User: The target is a DUF7014 domain-containing protein from Pseudomonadaceae.

Target sequence: MALREEAKVLPKDSQLIHETAMQPALEILRTPVFLNANSEFIAALDDYLHRKFGDCVTKCNSSYESVMKVICGQKGFGYSQGDTTSKLLKIIMENAGLEAFWEQPLLIIGTLRNRISTSHGAGEVERFVPEHVAKAVINLTASAIVFLHDHAYKS

Starting minibinder: DDDDDEEDEFLLMALIITLYFNAINGGLDPKIVLDFLDEREEEVPHYSDDFKKFFKEIKKRIKKRIKQ

A model of the two together, with the target as the first chain:
Amino acid sequence: MALREEAKVLPKDSQLIHETAMQPALEILRTPVFLNANSEFIAALDDYLHRKFGDCVTKCNSSYESVMKVICGQKGFGYSQGDTTSKLLKIIMENAGLEAFWEQPLLIIGTLRNRISTSHGAGEVERFVPEHVAKAVINLTASAIVFLHDHAYKS
Amino acid sequence: DDDDDEEDEFLLMALIITLYFNAINGGLDPKIVLDFLDEREEEVPHYSDDFKKFFKEIKKRIKKRIKQ
């Protein structure tokens, strides 16, 4: 069995998080500057509905990265289009004053994607992704987008 | 070994982070997060030192949020 931790994500907890996390994230993503991130996130949700859980996780990471690039561009933080998620996050943390404690928690979406696939742009074979893992990644992505947006624009 | 404590640790950490952010974002009662952490505390000694520090710090922060 690839993952045995289905009991760690209770159906009630996941459903509550899904319902309460999604609306604020979607409201942010509907802002015109987030068009690409919104498209990627909606495509991830579509993958989830079609049980394409690996693709779902990959697109969640893409949407998250797109949000970081928009934040950097709008706030005038210097970045390069080729910068990794880790570098983009460090730029935001340094310029918006986010505590170092949050670095590892905010990178976990990329860490999970790497553990599911061999690399960014990996070959044709992906590891099996259970539904509850994909759902946790959706909820984490939505919550992290809201957190970063609120910190960068309201601090 | 059929089980991977490191993988279990990552998934539990991801769930804890999600619950915490939702409490901070106003979509989840922080007492629900504290209850979840209390239920899982017996498992914490089996995980890495980094996870133990993270768990302790998150619990401290959620308690502070409840006081607000």

Expert: Every structure and binding outcome here comes from computation rather than measurement.

User: The first round swaps the binder's R61 for glutamate. Is R61E predicted to bind more strongly or more weakly than the starting design?

Expert: More weakly, by prediction. R61, in the binder's third helix, forms a salt bridge with target E99 and rests against target F101. With glutamate there, the binder cannot be placed reliably. Putting a negative charge opposite E99 probably turns attraction into repulsion. R61 stays.

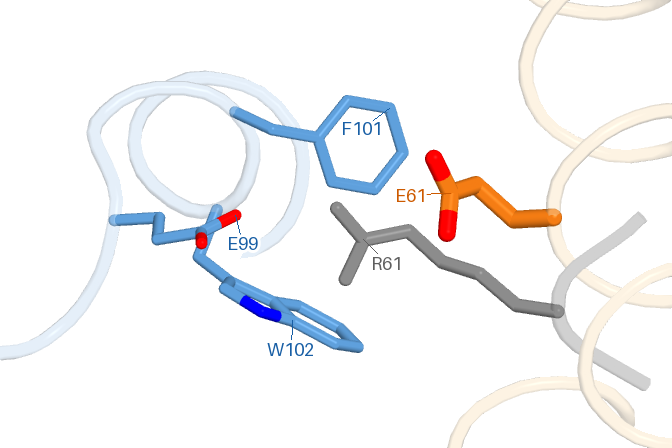
R61E near target E99, F101 and W102, with the old side chain in gray, the new one in orange and target residues in blue. These views use one predicted model apiece and draw its polar contacts as dashes; the text counts only contacts that most of the models share.

User: What is the impact of E7V on binding strength?

Expert: Predicted binding is essentially unaffected. Position 7, in the binder's first helix, makes no lasting contact with the target as either glutamate or valine, so removing its charge seems to matter little. The swap is not kept.

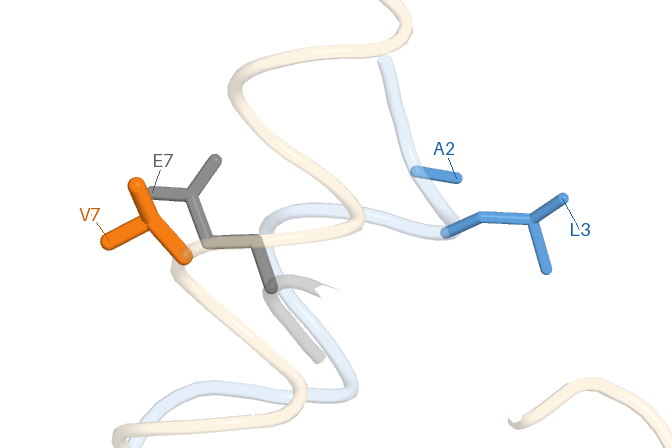
E7V, shown with target A2 and L3.

User: Quick check on E57V: gain, loss, or wash?

Expert: A predicted loss. E57, in the binder's third helix, lies against target F101, and the valine variant has no dependable bound arrangement. Valine is more hydrophobic, but it is also shorter and less suited to a helix, either of which could disturb that contact. E57 stays.

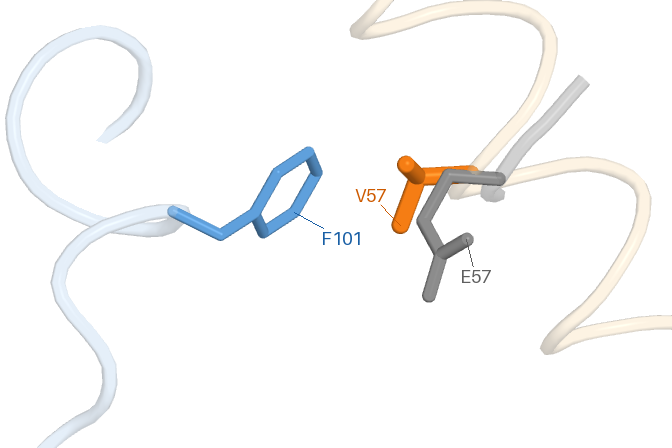
E57V beside target F101.

User: Is the D3Y variant a stronger or weaker binder than the best design so far?

Expert: Neither, it is predicted to be about on par. D3 sits in a loop at the start of the binder, with no consistent target partner. Tyrosine only grazes target R115, apparently too lightly to help, and is not adopted.

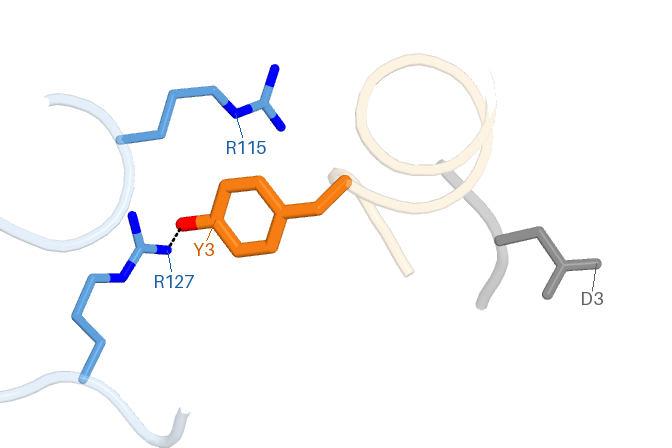
D3Y near target R115 and R127, with the old binder overlaid on the new pose.

User: How does R61M affect binding strength?

Expert: Predicted binding strength decreases. Methionine offers a long, flexible chain that could in principle meet target F101, but it cannot replace the salt bridge to target E99, and the modelled complex becomes uncertain. This suggests that the positive charge itself matters, so R61 is retained.

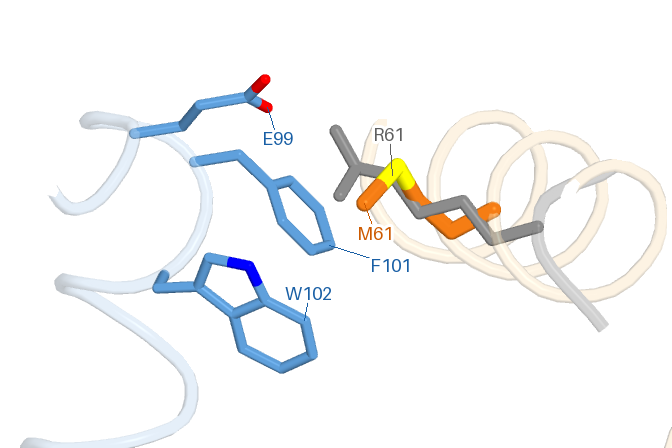
R61M near target E99, F101 and W102.

User: L19W and R61S together: gain, loss, or wash?

Expert: A loss, as modelled. Beforehand, L19 in the binder's first helix touches target I17, while R61 engages target E99 and F101. Afterward, no reliable placement emerges. Losing arginine could be enough, given the earlier rounds, but the effect of the bulky tryptophan cannot be separated out. Neither swap is kept.

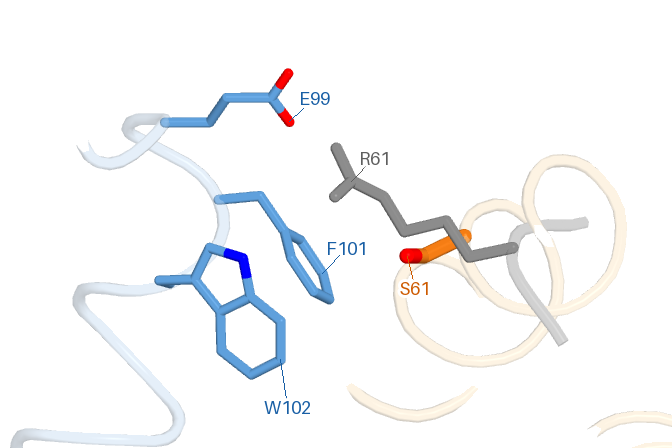
R61S, one of the paired swaps, near target E99, F101 and W102.

User: Does Y47M make a stronger or weaker binder?

Expert: Neither, the prediction is about level. Position 47 lies in a binder loop, and neither tyrosine nor methionine holds a contact with the target, which fits the lack of effect. The starting design remains the best design so far.

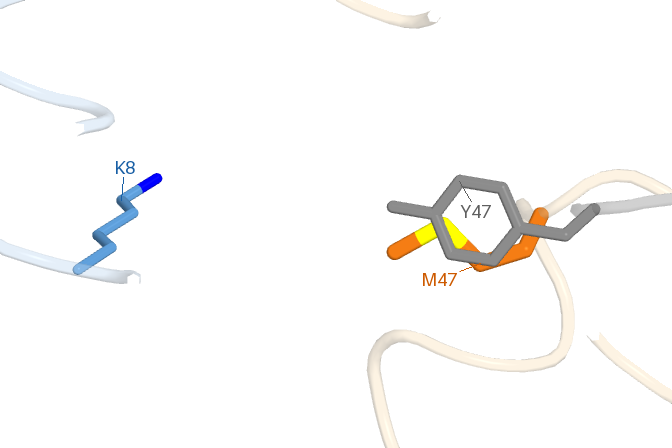
Y47M, shown with target K8.

User: What does D3E do to binding strength?

Expert: Computed binding stays about the same. Glutamate is a carbon longer than aspartate and forms a salt bridge with target R127, where D3 has no regular partner. An ion pair on a terminal loop may be too mobile or too exposed to water to add much. D3 stays.

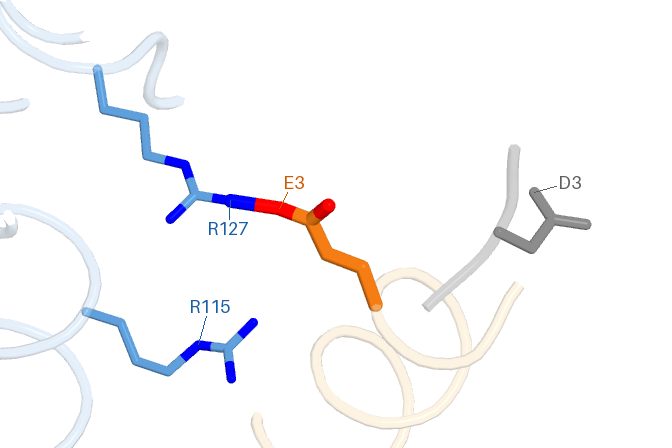
D3E near target R115 and R127, with the old binder superimposed on the new pose.

User: Is N22L a gain, a loss, or a wash?

Expert: A predicted loss. N22, in the binder's first helix, hydrogen-bonds to target S143. Leucine is similar in size, but its side chain cannot make that bond, and the variant has no well-defined position on the target. This spot seems to need a polar group, and N22 is retained.

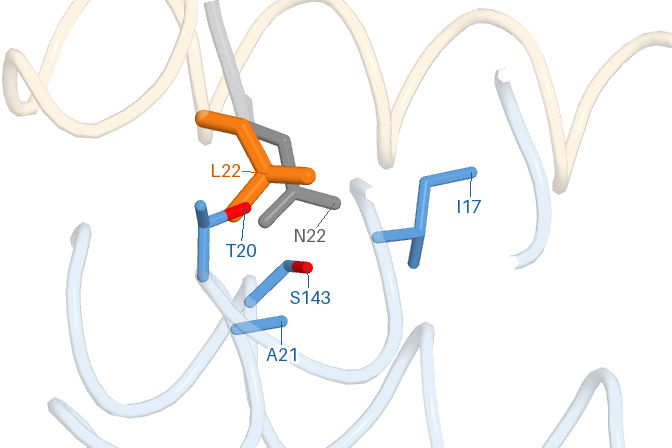
N22L among target I17, T20, A21 and S143.

User: Is Y20F stronger or weaker than the best design so far?

Expert: Stronger, in the prediction. Y20, in the binder's first helix, leans on target W102, whereas phenylalanine meets both F101 and W102. Binder F21 also picks up target P105 and L140, and binder N25 reaches target F147. Removing the hydroxyl probably lets the ring settle more closely into this aromatic patch. Y20F is carried forward.

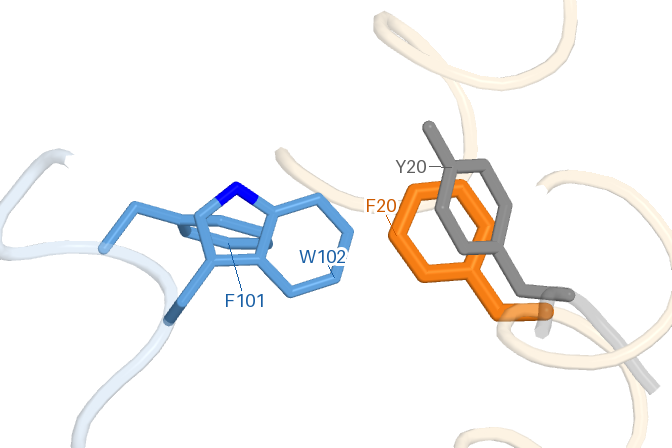
Y20F beside target F101 and W102.

User: What impact does A14M have on that design?

Expert: Predicted binding strength increases. A14, in the binder's first helix, only brushes target I108 and L140. Methionine fits against both and extends to target L112, A136 and V137. Its flexible, nonpolar chain appears to fill a hydrophobic hollow that alanine leaves mostly empty. A14M joins Y20F.

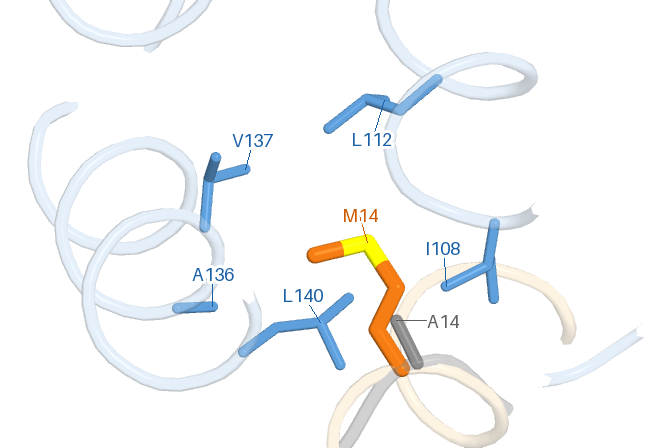
A14M among target I108, L112, A136, V137 and L140.

User: Quick check on T18A: gain, loss, or wash?

Expert: A large predicted loss. T18, in the binder's first helix, sits against target N139 and L140. Alanine keeps L140 and touches target I17, but gives up N139. A new hydrogen bond from binder N22 to target T20 and a contact from binder F36 to target D13 do not compensate. Threonine's fit beside N139 may be important, and T18 stays.

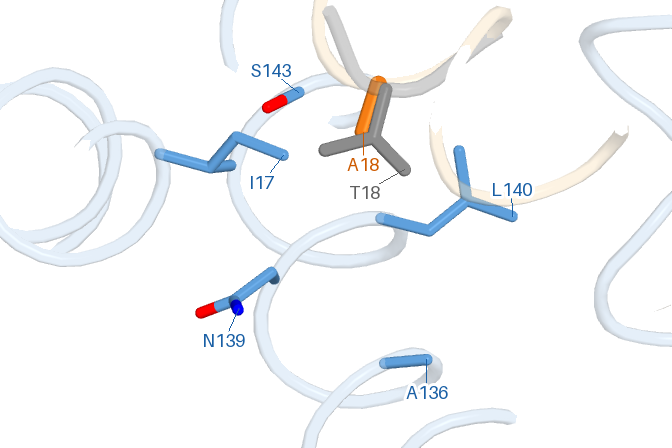
T18A with target I17, A136, N139, L140 and S143.

User: Does L15H bind more strongly or more weakly?

Expert: Neither, its expected binding is comparable. L15, in the binder's first helix, contacts target V9, while histidine contacts target L10 and P11. That looks like an even trade along the same stretch of target, and the swap is set aside.

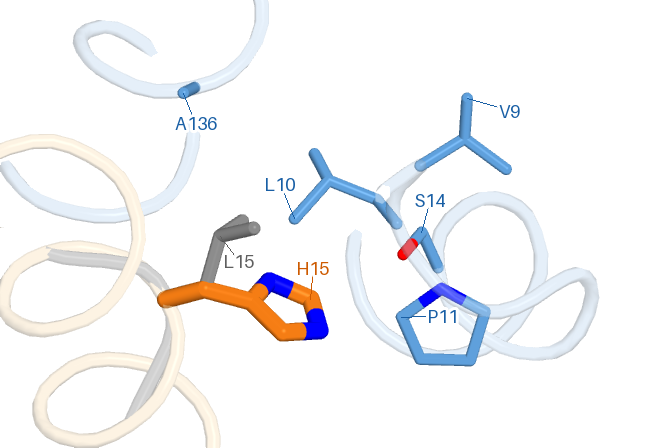
L15H with target V9, L10, P11, S14 and A136.

User: How does F21L change binding strength?

Expert: Modelled binding strength increases. In the binder's first helix, leucine keeps phenylalanine's contacts with target W102, L106, S143, A144 and F147 but lets go of P105 and L140. Meanwhile, binder I24 comes against target W102. The contacts alone do not clearly explain the gain, though a smaller side chain may let the helix seat better. F21L is kept.

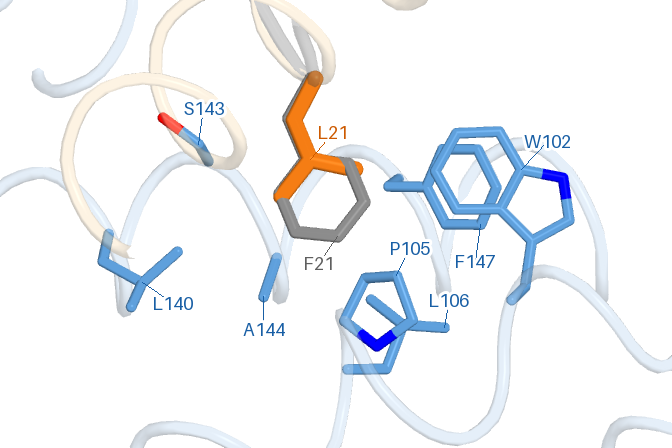
F21L among target W102, P105, L106, L140, S143, A144 and F147.

User: This round pairs L15E with N25T. Gain, loss, or wash?

Expert: A predicted gain. Both lie in the binder's first helix. Position 15 moves from target L10 and P11, its partners in the best design so far, to target H18. T25 keeps the contacts with target V146 and F147 but lacks N25's hydrogen bond to the backbone of target S143.

Binder T18 and L19 also gain target H18, and binder L11 gains target H132, while binder F10 and L28 lose target R115 and L16, respectively. Closer packing around H18 may be the benefit, but neither swap can be credited alone. Both are carried forward.

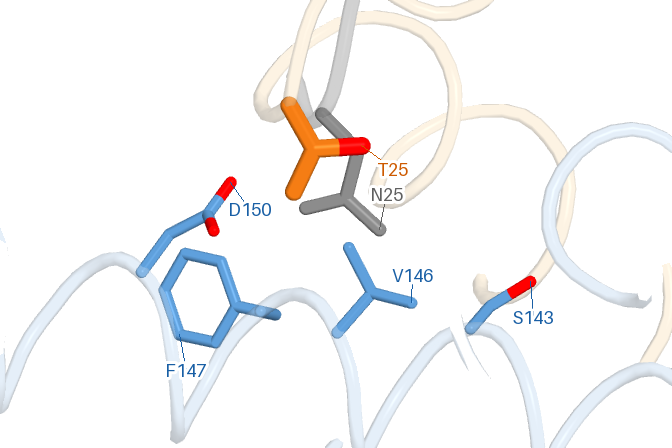
N25T, one of the paired swaps, near target S143, V146, F147 and D150.

User: On this updated design, is T18A stronger or weaker?

Expert: Far weaker, by prediction. Threonine now touches target H18, N139 and L140, and alanine retains only L140. Binder E15 and L19 also lose H18, and binder N22 loses its hydrogen bond to the backbone of target I17, although binder F10 regains target R115. Both alanine rounds lose N139, and here T18 seems to support its neighbors' contacts too. It stays.

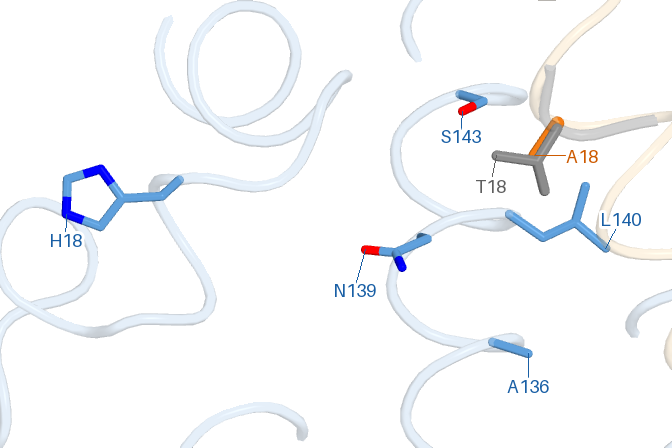
T18A with target H18, A136, N139, L140 and S143.

User: What is the impact of G26V?

Expert: Predicted binding is about unchanged. G26, in a binder loop, has no persistent target contact. Valine reaches target T20, A21 and P24, but binder L21 loses touch with target L106. Added packing at the edge may be offset by a poorer fit at the center. G26 remains.

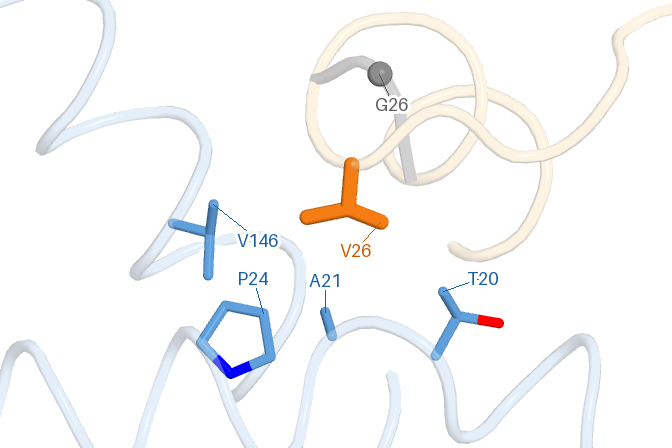
G26V near target T20, A21, P24 and V146.

User: And M14A: gain, loss, or wash?

Expert: A computed loss. The binder's M14 nestles among target I108, L112, V137 and L140, whereas alanine merely skims I108 and L140. This reversal supports the idea that filling the hollow still matters after the intervening swaps. M14 is retained.

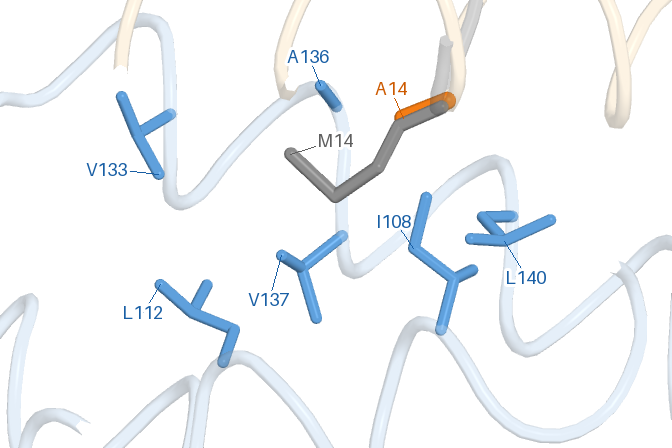
M14A among target I108, L112, V133, A136, V137 and L140.

User: Is L11Y a stronger or weaker binder than the best design so far?

Expert: Neither, it is predicted to be roughly equal. L11, in the binder's first helix, touches target H132, and tyrosine adds target V133 and A136. Binder F10 also meets target R115, and binder E15 hydrogen-bonds to target H18. The contacts do not explain why these additions bring no benefit. L11 stays.

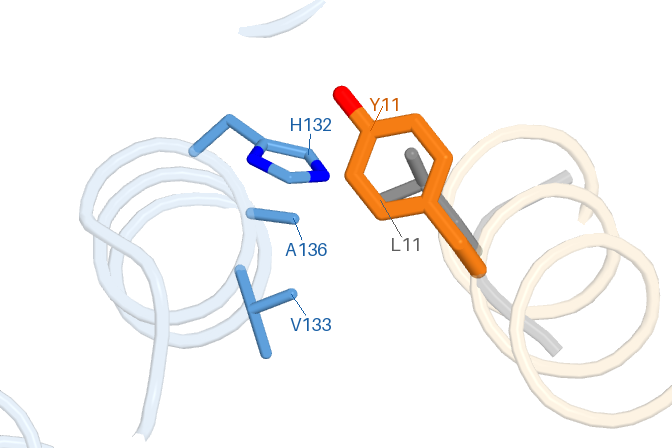
L11Y beside target H132, V133 and A136.

User: Which design is best overall?

Expert: The one carrying A14M, L15E, Y20F, F21L and N25T. It is predicted to bind far better than the starting design, and its interface is modelled with confidence.

Final sequence: DDDDDEEDEFLLMMEIITLFLNAITGGLDPKIVLDFLDEREEEVPHYSDDFKKFFKEIKKRIKKRIKQ

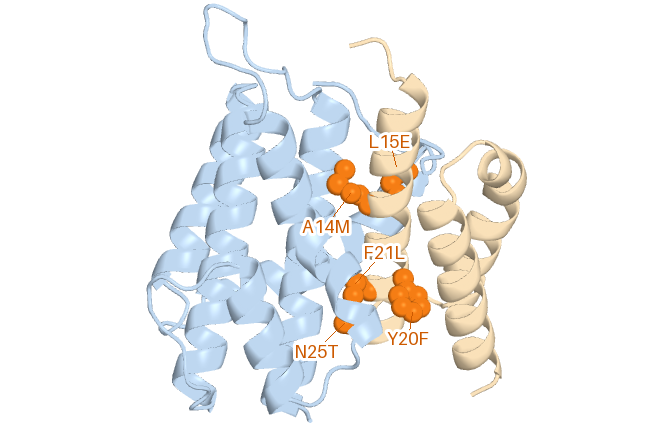
The whole final complex, with the target in pale blue, the binder in pale orange and side chains that differ from the start as orange spheres.

User: What does this target want from a binder?

Expert: The predictions favor a largely nonpolar helix face laid against the target's helices, with each side chain sized to its site. At binder position 14, they favor a long hydrophobic chain such as methionine, reaching target I108, L112, V137 and L140. At 20, they prefer phenylalanine to tyrosine beside target F101 and W102. At 21, they prefer leucine to the larger phenylalanine among target W102, L106 and F147.

They also favor specific polar residues: binder T18 against target H18, N139 and L140, and binder N22 hydrogen-bonded to target S143. Binder E15 and T25 are supported only as a pair. On the binder's third helix, they favor a positive R61 opposite target E99, with E57 alongside target F101.

The changes to avoid, by these predictions, are shrinking binder position 14 or 18 to alanine, removing the positive charge at 61, and putting leucine at 22 or valine at 57. Extra contacts from binder positions 3, 11 and 26 bring no expected improvement, so the fit at the center of the interface appears to matter more than additions around its rim.